The target was a cysteine desulfurase from Fructobacillus: MAFSKTVTVPKDGTYQIDPQIKKFTLLDLGFMTNNAGAYVLQRPLQPDLPIDQSIKLKIVFKADLSAFKLDVVSAAGIGPVDIFDRADKADVVELYHYYLQELEERQVIKKQS

The starting antibody Fv, numbered sequentially along each chain, was: VH: QVQLQESGPGLVKPSETLSLTCTVSGFSVSDYLLHWVRQAPGKGLEWLGVIGRDDLIKYNTPFTSRLTISVDTSKNQFSLKLSSVTAADTAVYYCARGGHGTLEHWGQGTLVTVSS VL: EIVLTQSPDFQSVTPKEKVTITCRASQSVRRPLHWYQQKPDQSPKLLIKHASQSASGIPSRFSGSGSGTDFTLTINSLEAEDAATYYCQQSRSLPSTFGQGTKLEIK

In silico complex, binder last:
Amino acid sequence: MAFSKTVTVPKDGTYQIDPQIKKFTLLDLGFMTNNAGAYVLQRPLQPDLPIDQSIKLKIVFKADLSAFKLDVVSAAGIGPVDIFDRADKADVVELYHYYLQELEERQVIKKQS
Amino acid sequence: QVQLQESGPGLVKPSETLSLTCTVSGFSVSDYLLHWVRQAPGKGLEWLGVIGRDDLIKYNTPFTSRLTISVDTSKNQFSLKLSSVTAADTAVYYCARGGHGTLEHWGQGTLVTVSS
Amino acid sequence: EIVLTQSPDFQSVTPKEKVTITCRASQSVRRPLHWYQQKPDQSPKLLIKHASQSASGIPSRFSGSGSGTDFTLTINSLEAEDAATYYCQQSRSLPSTFGQGTKLEIK
Repeated sequence: MAFSKTVTVPKDGTYQIDPQIKKFTLLDLGFMTNNAGAYVLQRPLQPDLPIDQSIKLKIVFKADLSAFKLDVVSAAGIGPVDIFDRADKADVVELYHYYLQELEERQVIKKQS
Repeated sequence: QVQLQESGPGLVKPSETLSLTCTVSGFSVSDYLLHWVRQAPGKGLEWLGVIGRDDLIKYNTPFTSRLTISVDTSKNQFSLKLSSVTAADTAVYYCARGGHGTLEHWGQGTLVTVSS
Repeated sequence: EIVLTQSPDFQSVTPKEKVTITCRASQSVRRPLHWYQQKPDQSPKLLIKHASQSASGIPSRFSGSGSGTDFTLTINSLEAEDAATYYCQQSRSLPSTFGQGTKLEIK
């Protein structure tokens, strides 16, 4: 997975970094920094499972906020996972969009089209 | 259990520096935005400022010249210093943990009186 | 800076009545508008987050609505323990700001 200014999620759409993005907002939304200073968010998409067994929405911003990654990963952190072709897709996709909606409302990302 | 507790002198003389410490448990100060809020007796809530990791600090405009907020990660504490205090700075001071725009976890508050 | 103006400043209310408190923002806040309850000698307690979402453990009689600049906190069947001061707070932009408060007393 390479960092980019835009990310296309198959069967969903294309997201870009909101120009109004702020580090304060990322920290307020629960992003943690890693050793490289990147901002990392992971959110479970299967709330009935223990966190370590759930697939996760994973979002990573570079330390300077110039580029990001967005995908769904397995419990082991291996992606991408296609959530739109699962038996439980209605619940998983709903929670996925719920998390992304907050990021859009807080001016972290924008959905194109 | 998330807990925050303010501590410091309850009485400060005018022109001196008010100094408070918030000791937290159940989370690391390096992982959250940490806020100070005060409330003068009989008055509303006043947001003072916020600190996050990597030198992310914002003070409310009236306090930018007098207010310092800092973090001590080794003690899991964050602190407030307000210089050149007057009677108008008499208030209950609260520390709070931020998240998703809200202040869900508050300390109990500590009254600081500024008097001769 | 976003100024929040609450109405009314004070209201004397009867148990079991429906109570409505408003918060008006000087500019659009969208959804990051939150409501707190503060009883005498206590810390504020989060009631409603993001205009309409209940905080954990909050009785269902408390609800919130609104977006943009006009927001409402509703208490649908007032209980005696609801006597308190209520504050709105915006977190759209820093500095974060609070409304001036609305005090509810029981008749």

Each effect reported here rests on a computed assessment of a predicted structure, and nothing was measured.

The first mutant carried light-chain P32S, in CDR-L1, where the proline had made no consistent contact with the target. The mutation was predicted to strengthen binding greatly, and this became the working design. The serine only grazed target Arg106, too little to explain the gain. Replacing proline frees a backbone NH and relaxes the chain, which may have let the loop settle better.

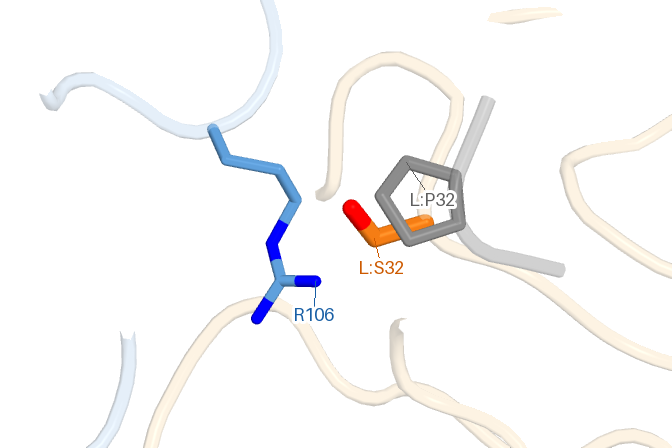
Light-chain P32S near target Arg106, with the old side chain gray, the new one orange and target residues blue. The close-ups each come from a single predicted structure, whose polar contacts are dashed; a bond that most other predictions lack is treated as absent in the text.

In the same loop, light-chain R30G removed an arginine that had brushed target Glu104, Glu105 and Gln107. This was expected to enhance affinity, and it was kept. The glycine scarcely reached Glu105, but light-chain Arg92 now hydrogen-bonded to that glutamate's backbone and lay against target Gln107. Losing a long, loosely engaged side chain perhaps made room for a better-placed arginine.

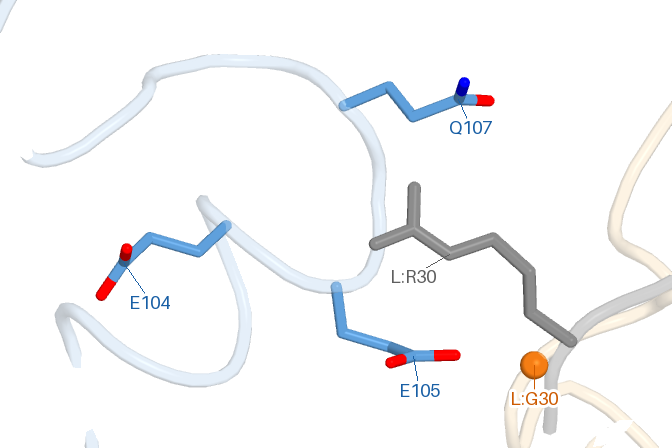
Light-chain R30G with target Glu104, Glu105 and Gln107.

Heavy-chain K58I replaced a CDR-H2 lysine that rested on target Phe24. Predicted binding was essentially unchanged, so the working design retained lysine. Isoleucine met the same ring, suggesting that either side chain offered enough hydrocarbon there. Heavy-chain Arg53 and Asp54 gained hydrogen bonds to the target's Phe31 backbone and Thr33, respectively, while heavy-chain Leu56 left target Lys23, with no net benefit.

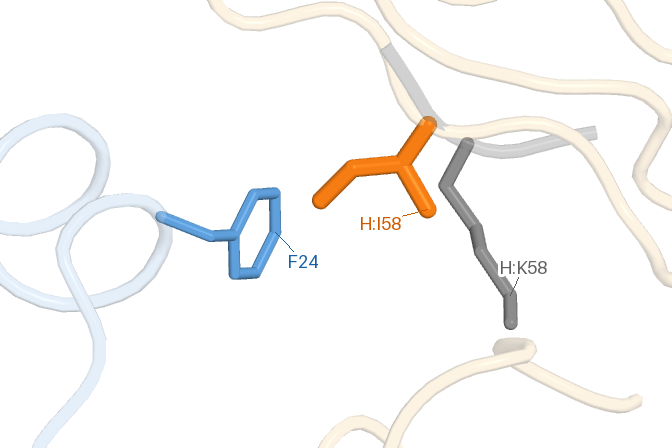
Heavy-chain K58I beside target Phe24.

Heavy-chain H100Y altered CDR-H3. The histidine had hydrogen-bonded through its backbone to target Asp28, packed against target Leu29 and Glu102, and formed a hydrogen bond to that glutamate. Tyrosine was expected to reduce affinity sharply. It preserved the Asp28 and Leu29 contacts but lost Glu102, and light-chain Arg92 let go of the target's Glu105 backbone. The longer ring probably could not put a donor where the imidazole had.

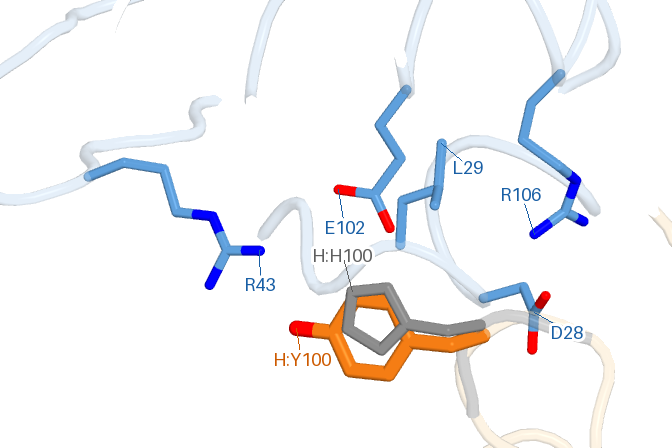
Heavy-chain H100Y among target Asp28, Leu29, Arg43, Glu102 and Arg106.

Heavy-chain G98A added a methyl group to a CDR-H3 glycine lying just within reach of target Asp28. It was predicted to weaken binding severely. No reliable pose emerged, so the cause was uncertain, but the loop may have needed the space or backbone angles that glycine allows.

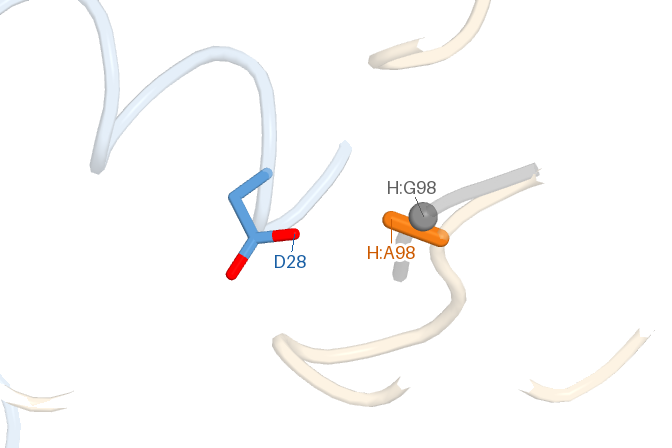
Heavy-chain G98A, overlaid on the earlier pose, near target Asp28.

In CDR-H2, heavy-chain R53G took away a side chain that lay against target Leu27 and hydrogen-bonded to Thr33 on a target strand. A large loss of affinity was expected, and the complex could not be modelled with confidence. Arginine offers both an aliphatic stem and a polar tip, and presumably glycine could replace neither.

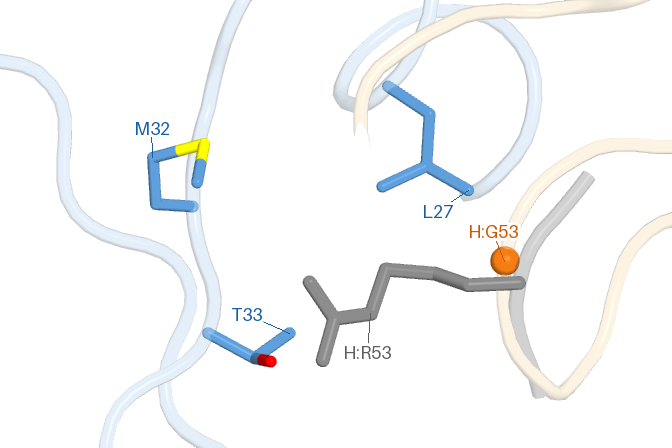
Heavy-chain R53G, overlaid on the earlier pose, with target Leu27, Met32 and Thr33.

Heavy-chain L33H changed the CDR-H1 leucine seated against Phe24, Leu27 and Asp28 on a target helix. Binding was predicted to be much weaker, and the mutant's placement was uncertain. A flat, polar imidazole was likely a poor match for this largely hydrophobic patch.

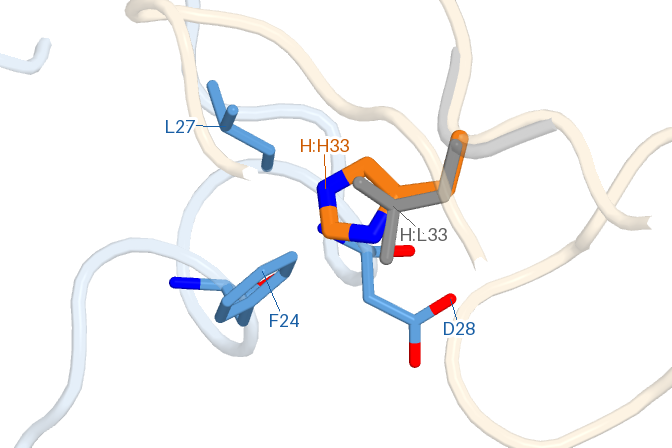
Heavy-chain L33H, overlaid on the earlier pose, facing target Phe24, Leu27 and Asp28.

Heavy-chain I57D put a charge in place of a CDR-H2 isoleucine that made only glancing contact with target Phe24. The mutation was expected to reduce affinity greatly, and it gave no dependable pose. So slight a contact did not explain the result. The isoleucine may have supported its loop, or the carboxylate may have been costly near a nonpolar surface.

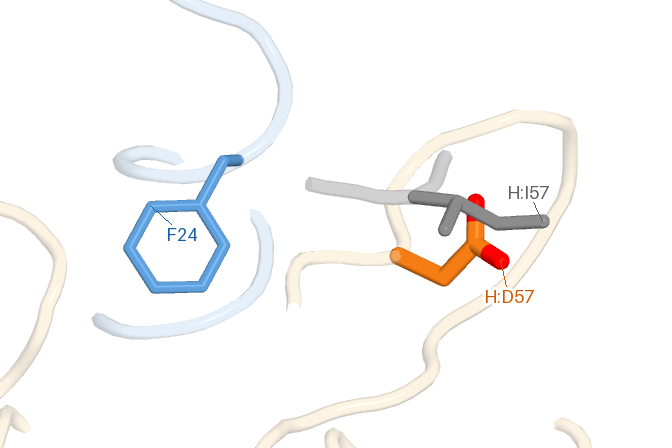
Heavy-chain I57D near target Phe24.

Heavy-chain G101L placed a branched side chain on a CDR-H3 residue whose backbone hydrogen-bonded to target Asp28. Predicted binding weakened drastically. With no trustworthy structure to inspect, one could only infer that leucine crowded the loop's close approach to the aspartate.

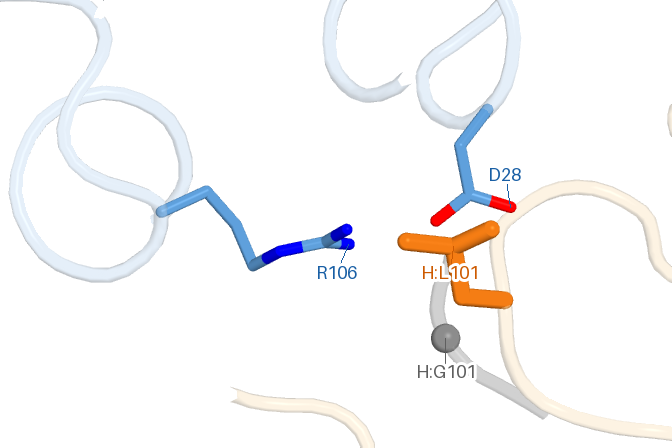
Heavy-chain G101L, overlaid on the earlier pose, with target Asp28 and Arg106.

Heavy-chain L56Y exchanged the CDR-H2 leucine that spanned target Lys23, Phe24 and Leu27 for an aromatic residue. This was predicted to weaken binding substantially. The antibody shifted, and tyrosine held on to Leu27 alone. Heavy-chain Lys58 came off target Phe24, and heavy-chain His100 stopped packing against target Glu102. The ring seemed too bulky for the space leucine had filled.

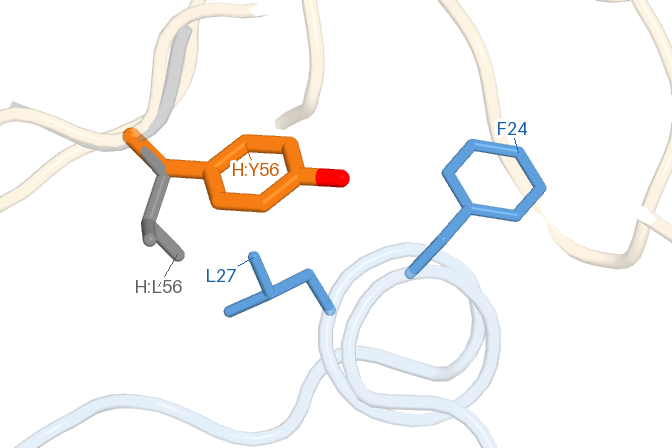
Heavy-chain L56Y with target Phe24 and Leu27, the old binder overlaid on the new pose.

Heavy-chain L56W substituted tryptophan for that same leucine on target Lys23, Phe24 and Leu27. Expected affinity fell steeply. The pose moved again, leaving the indole on Leu27, while heavy-chain Val50 and Lys58 lost Phe24 and heavy-chain Arg53 lost Leu27. New contacts elsewhere, with target Gln20, Met32 and Thr33, did not compensate. Both aromatic mutants suggested that extra bulk here pushed neighboring residues off the helix.

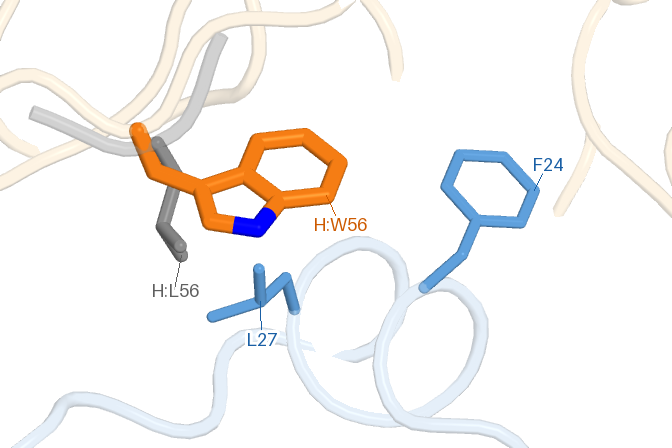
Heavy-chain L56W with target Phe24 and Leu27, the old binder overlaid on the new pose.

Heavy-chain H100F put a nonpolar ring in place of the histidine that engaged target Asp28, Leu29 and Glu102. It was predicted to weaken binding greatly, and no convincing pose was found. Phenylalanine's side chain cannot hydrogen-bond to Glu102, so it may have shared tyrosine's problem.

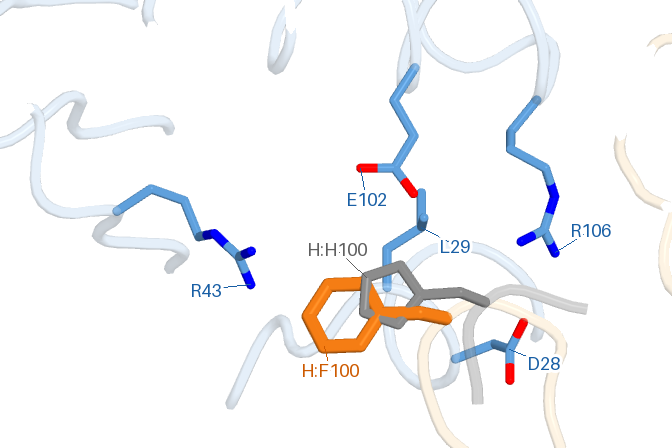
Heavy-chain H100F among target Asp28, Leu29, Arg43, Glu102 and Arg106.

Light-chain S96Y enlarged a CDR-L3 serine that had no lasting contact with the target. The mutation was expected to enhance affinity, and it joined light-chain P32S and R30G in the working design. Tyrosine reached target Phe24, which heavy-chain Lys58 no longer touched. Heavy-chain Arg53 also gained hydrogen bonds to the target backbone at Leu27 and Phe31 and settled against target Met32. The new ring probably filled spare room beside Phe24.

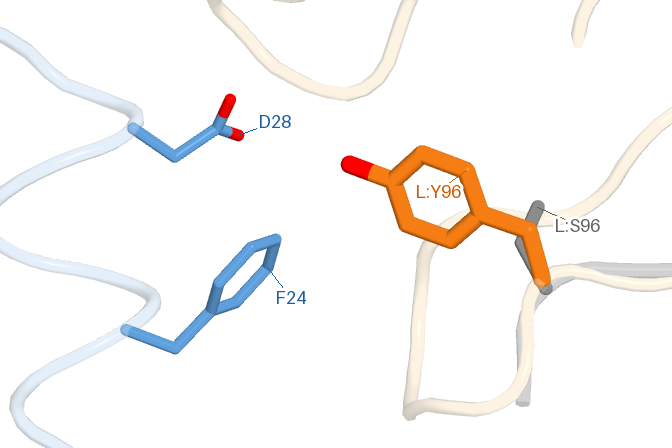
Light-chain S96Y with target Phe24 and Asp28.

Heavy-chain H100F was then made in this new background, where the histidine still hydrogen-bonded to target Asp28 and Glu102 and leaned on target Leu29. Much weaker binding was predicted. Phenylalanine kept the backbone bonds to Asp28 and packed against Leu29 and Glu102, but the hydrogen bond to the glutamate was gone. Elsewhere, light-chain Gln53 gained a hydrogen bond to target Tyr98, and heavy-chain Arg53 left target Met32. Packing alone apparently could not stand in for histidine's polar contact.

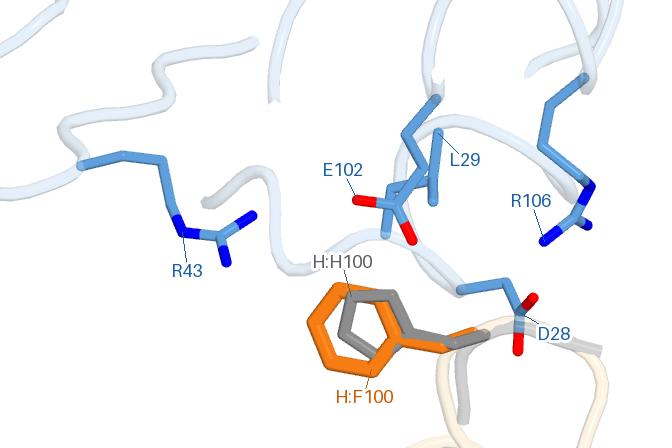
Heavy-chain H100F with target Asp28, Leu29, Arg43, Glu102 and Arg106.

Heavy-chain G98H introduced a ring at the glycine that skimmed target Asp28. This was expected to reduce affinity severely, and the binding mode was left unresolved. Since even alanine had fared badly, the likely difficulty was having any side chain at this point in CDR-H3.

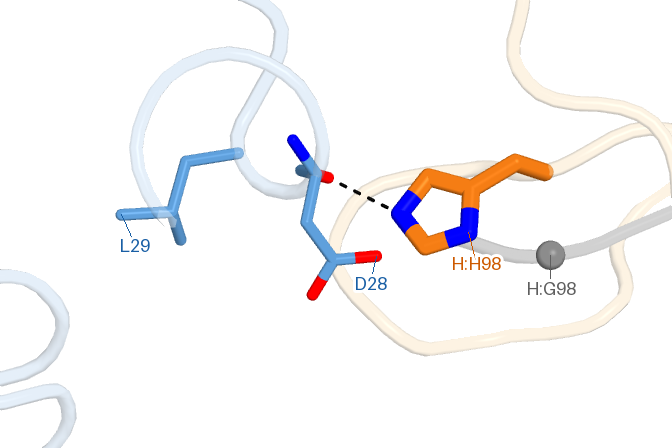
Heavy-chain G98H near target Asp28 and Leu29.

Heavy-chain G101K brought a positive charge to the glycine whose backbone bonded to target Asp28. The prediction was for far weaker binding, with no reliable pose. Lysine can pair with aspartate, but its resemblance in outcome to leucine suggested that space or backbone shape mattered more than charge.

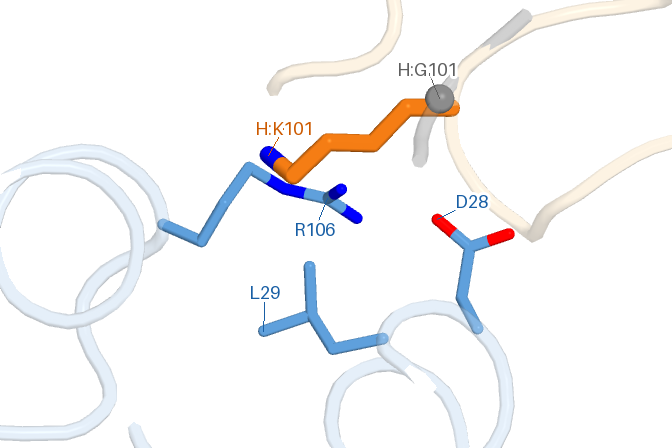
Heavy-chain G101K, overlaid on the earlier pose, with target Asp28, Leu29 and Arg106.

Light-chain G30Y placed an aromatic ring at the CDR-L1 glycine that lightly touched target Glu105. It was predicted to weaken binding sharply. Tyrosine found no stable partner, and neighboring light-chain Arg31 lost both its backbone hydrogen bond and its packing with Glu105. Heavy-chain Arg53 also lost its bond to the target's Leu27 backbone. Glycine had outperformed both arginine and tyrosine, plausibly because a small, flexible residue let nearby ones close around the glutamate.

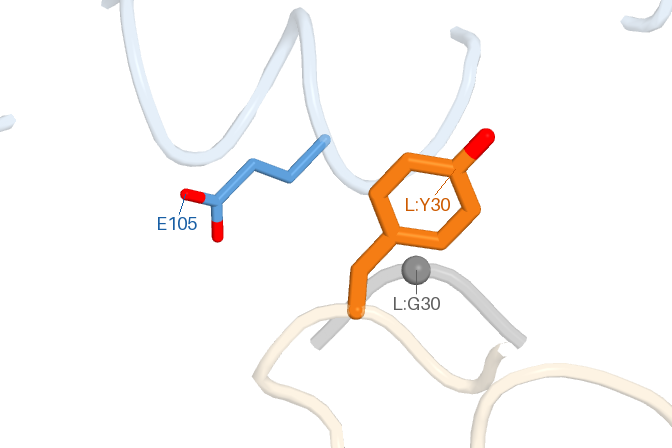
Light-chain G30Y near target Glu105.

Heavy-chain G101L was revisited with light-chain Tyr96 present, again replacing the glycine bonded to target Asp28. It was expected to reduce affinity greatly, and the antibody could not be placed with any certainty. The added packing on target Phe24 evidently did not offset what was probably a crowded or distorted CDR-H3.

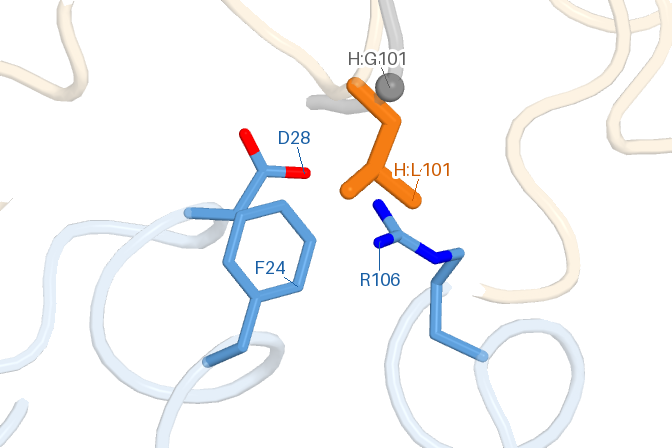
Heavy-chain G101L, overlaid on the earlier pose, with target Phe24, Asp28 and Arg106.

The best design overall combined light-chain P32S, R30G and S96Y with an unchanged heavy chain. It was predicted to bind far more strongly than the starting antibody, and its interface was modelled with confidence.

Its sequence was: VH: QVQLQESGPGLVKPSETLSLTCTVSGFSVSDYLLHWVRQAPGKGLEWLGVIGRDDLIKYNTPFTSRLTISVDTSKNQFSLKLSSVTAADTAVYYCARGGHGTLEHWGQGTLVTVSS VL: EIVLTQSPDFQSVTPKEKVTITCRASQSVGRSLHWYQQKPDQSPKLLIKHASQSASGIPSRFSGSGSGTDFTLTINSLEAEDAATYYCQQSRSLPYTFGQGTKLEIK

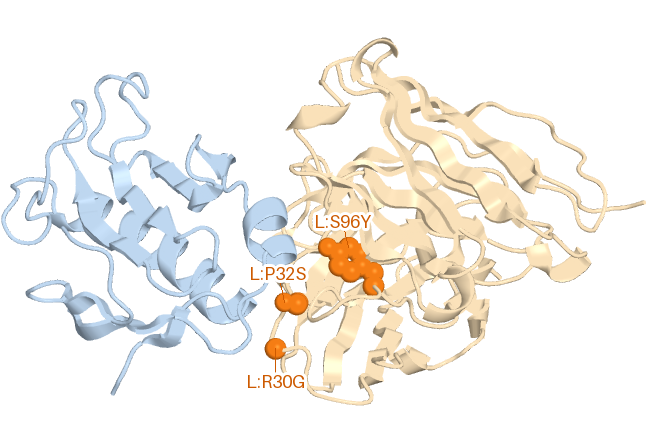
The whole final complex, with the target pale blue, the binder pale orange and side chains that differ from the start as orange spheres.

The predictions favored a snug hydrophobic cover over target Phe24 and Leu27, supplied by aliphatic heavy-chain Leu33, Val50 and Leu56, light-chain Leu94 and the ring of light-chain Tyr96. Beside it, they favored the long side chain of heavy-chain Arg53 reaching the target backbone, with heavy-chain Asp54 bonded to target Thr33. Heavy-chain position 58 accepted either lysine or isoleucine.

The target's acidic residues appeared to call for precisely placed hydrogen bonds. Target Asp28 was held by the CDR-H3 backbone, with glycine preferred at heavy-chain positions 98 and 101, and target Glu102 was best served by heavy-chain His100. Target Glu105 took hydrogen bonds from light-chain Ser32 and the backbone of light-chain Arg31, along with a salt bridge from light-chain Arg92, and glycine was the preferred neighbor at light-chain position 30.

In the heavy chain, the predictions argued against side chains on those CDR-H3 glycines, phenylalanine or tyrosine at 100, large aromatics at 56, histidine at 33, aspartate at 57 and removal of Arg53. In the light chain, they argued against bulk at 30 and proline at 32.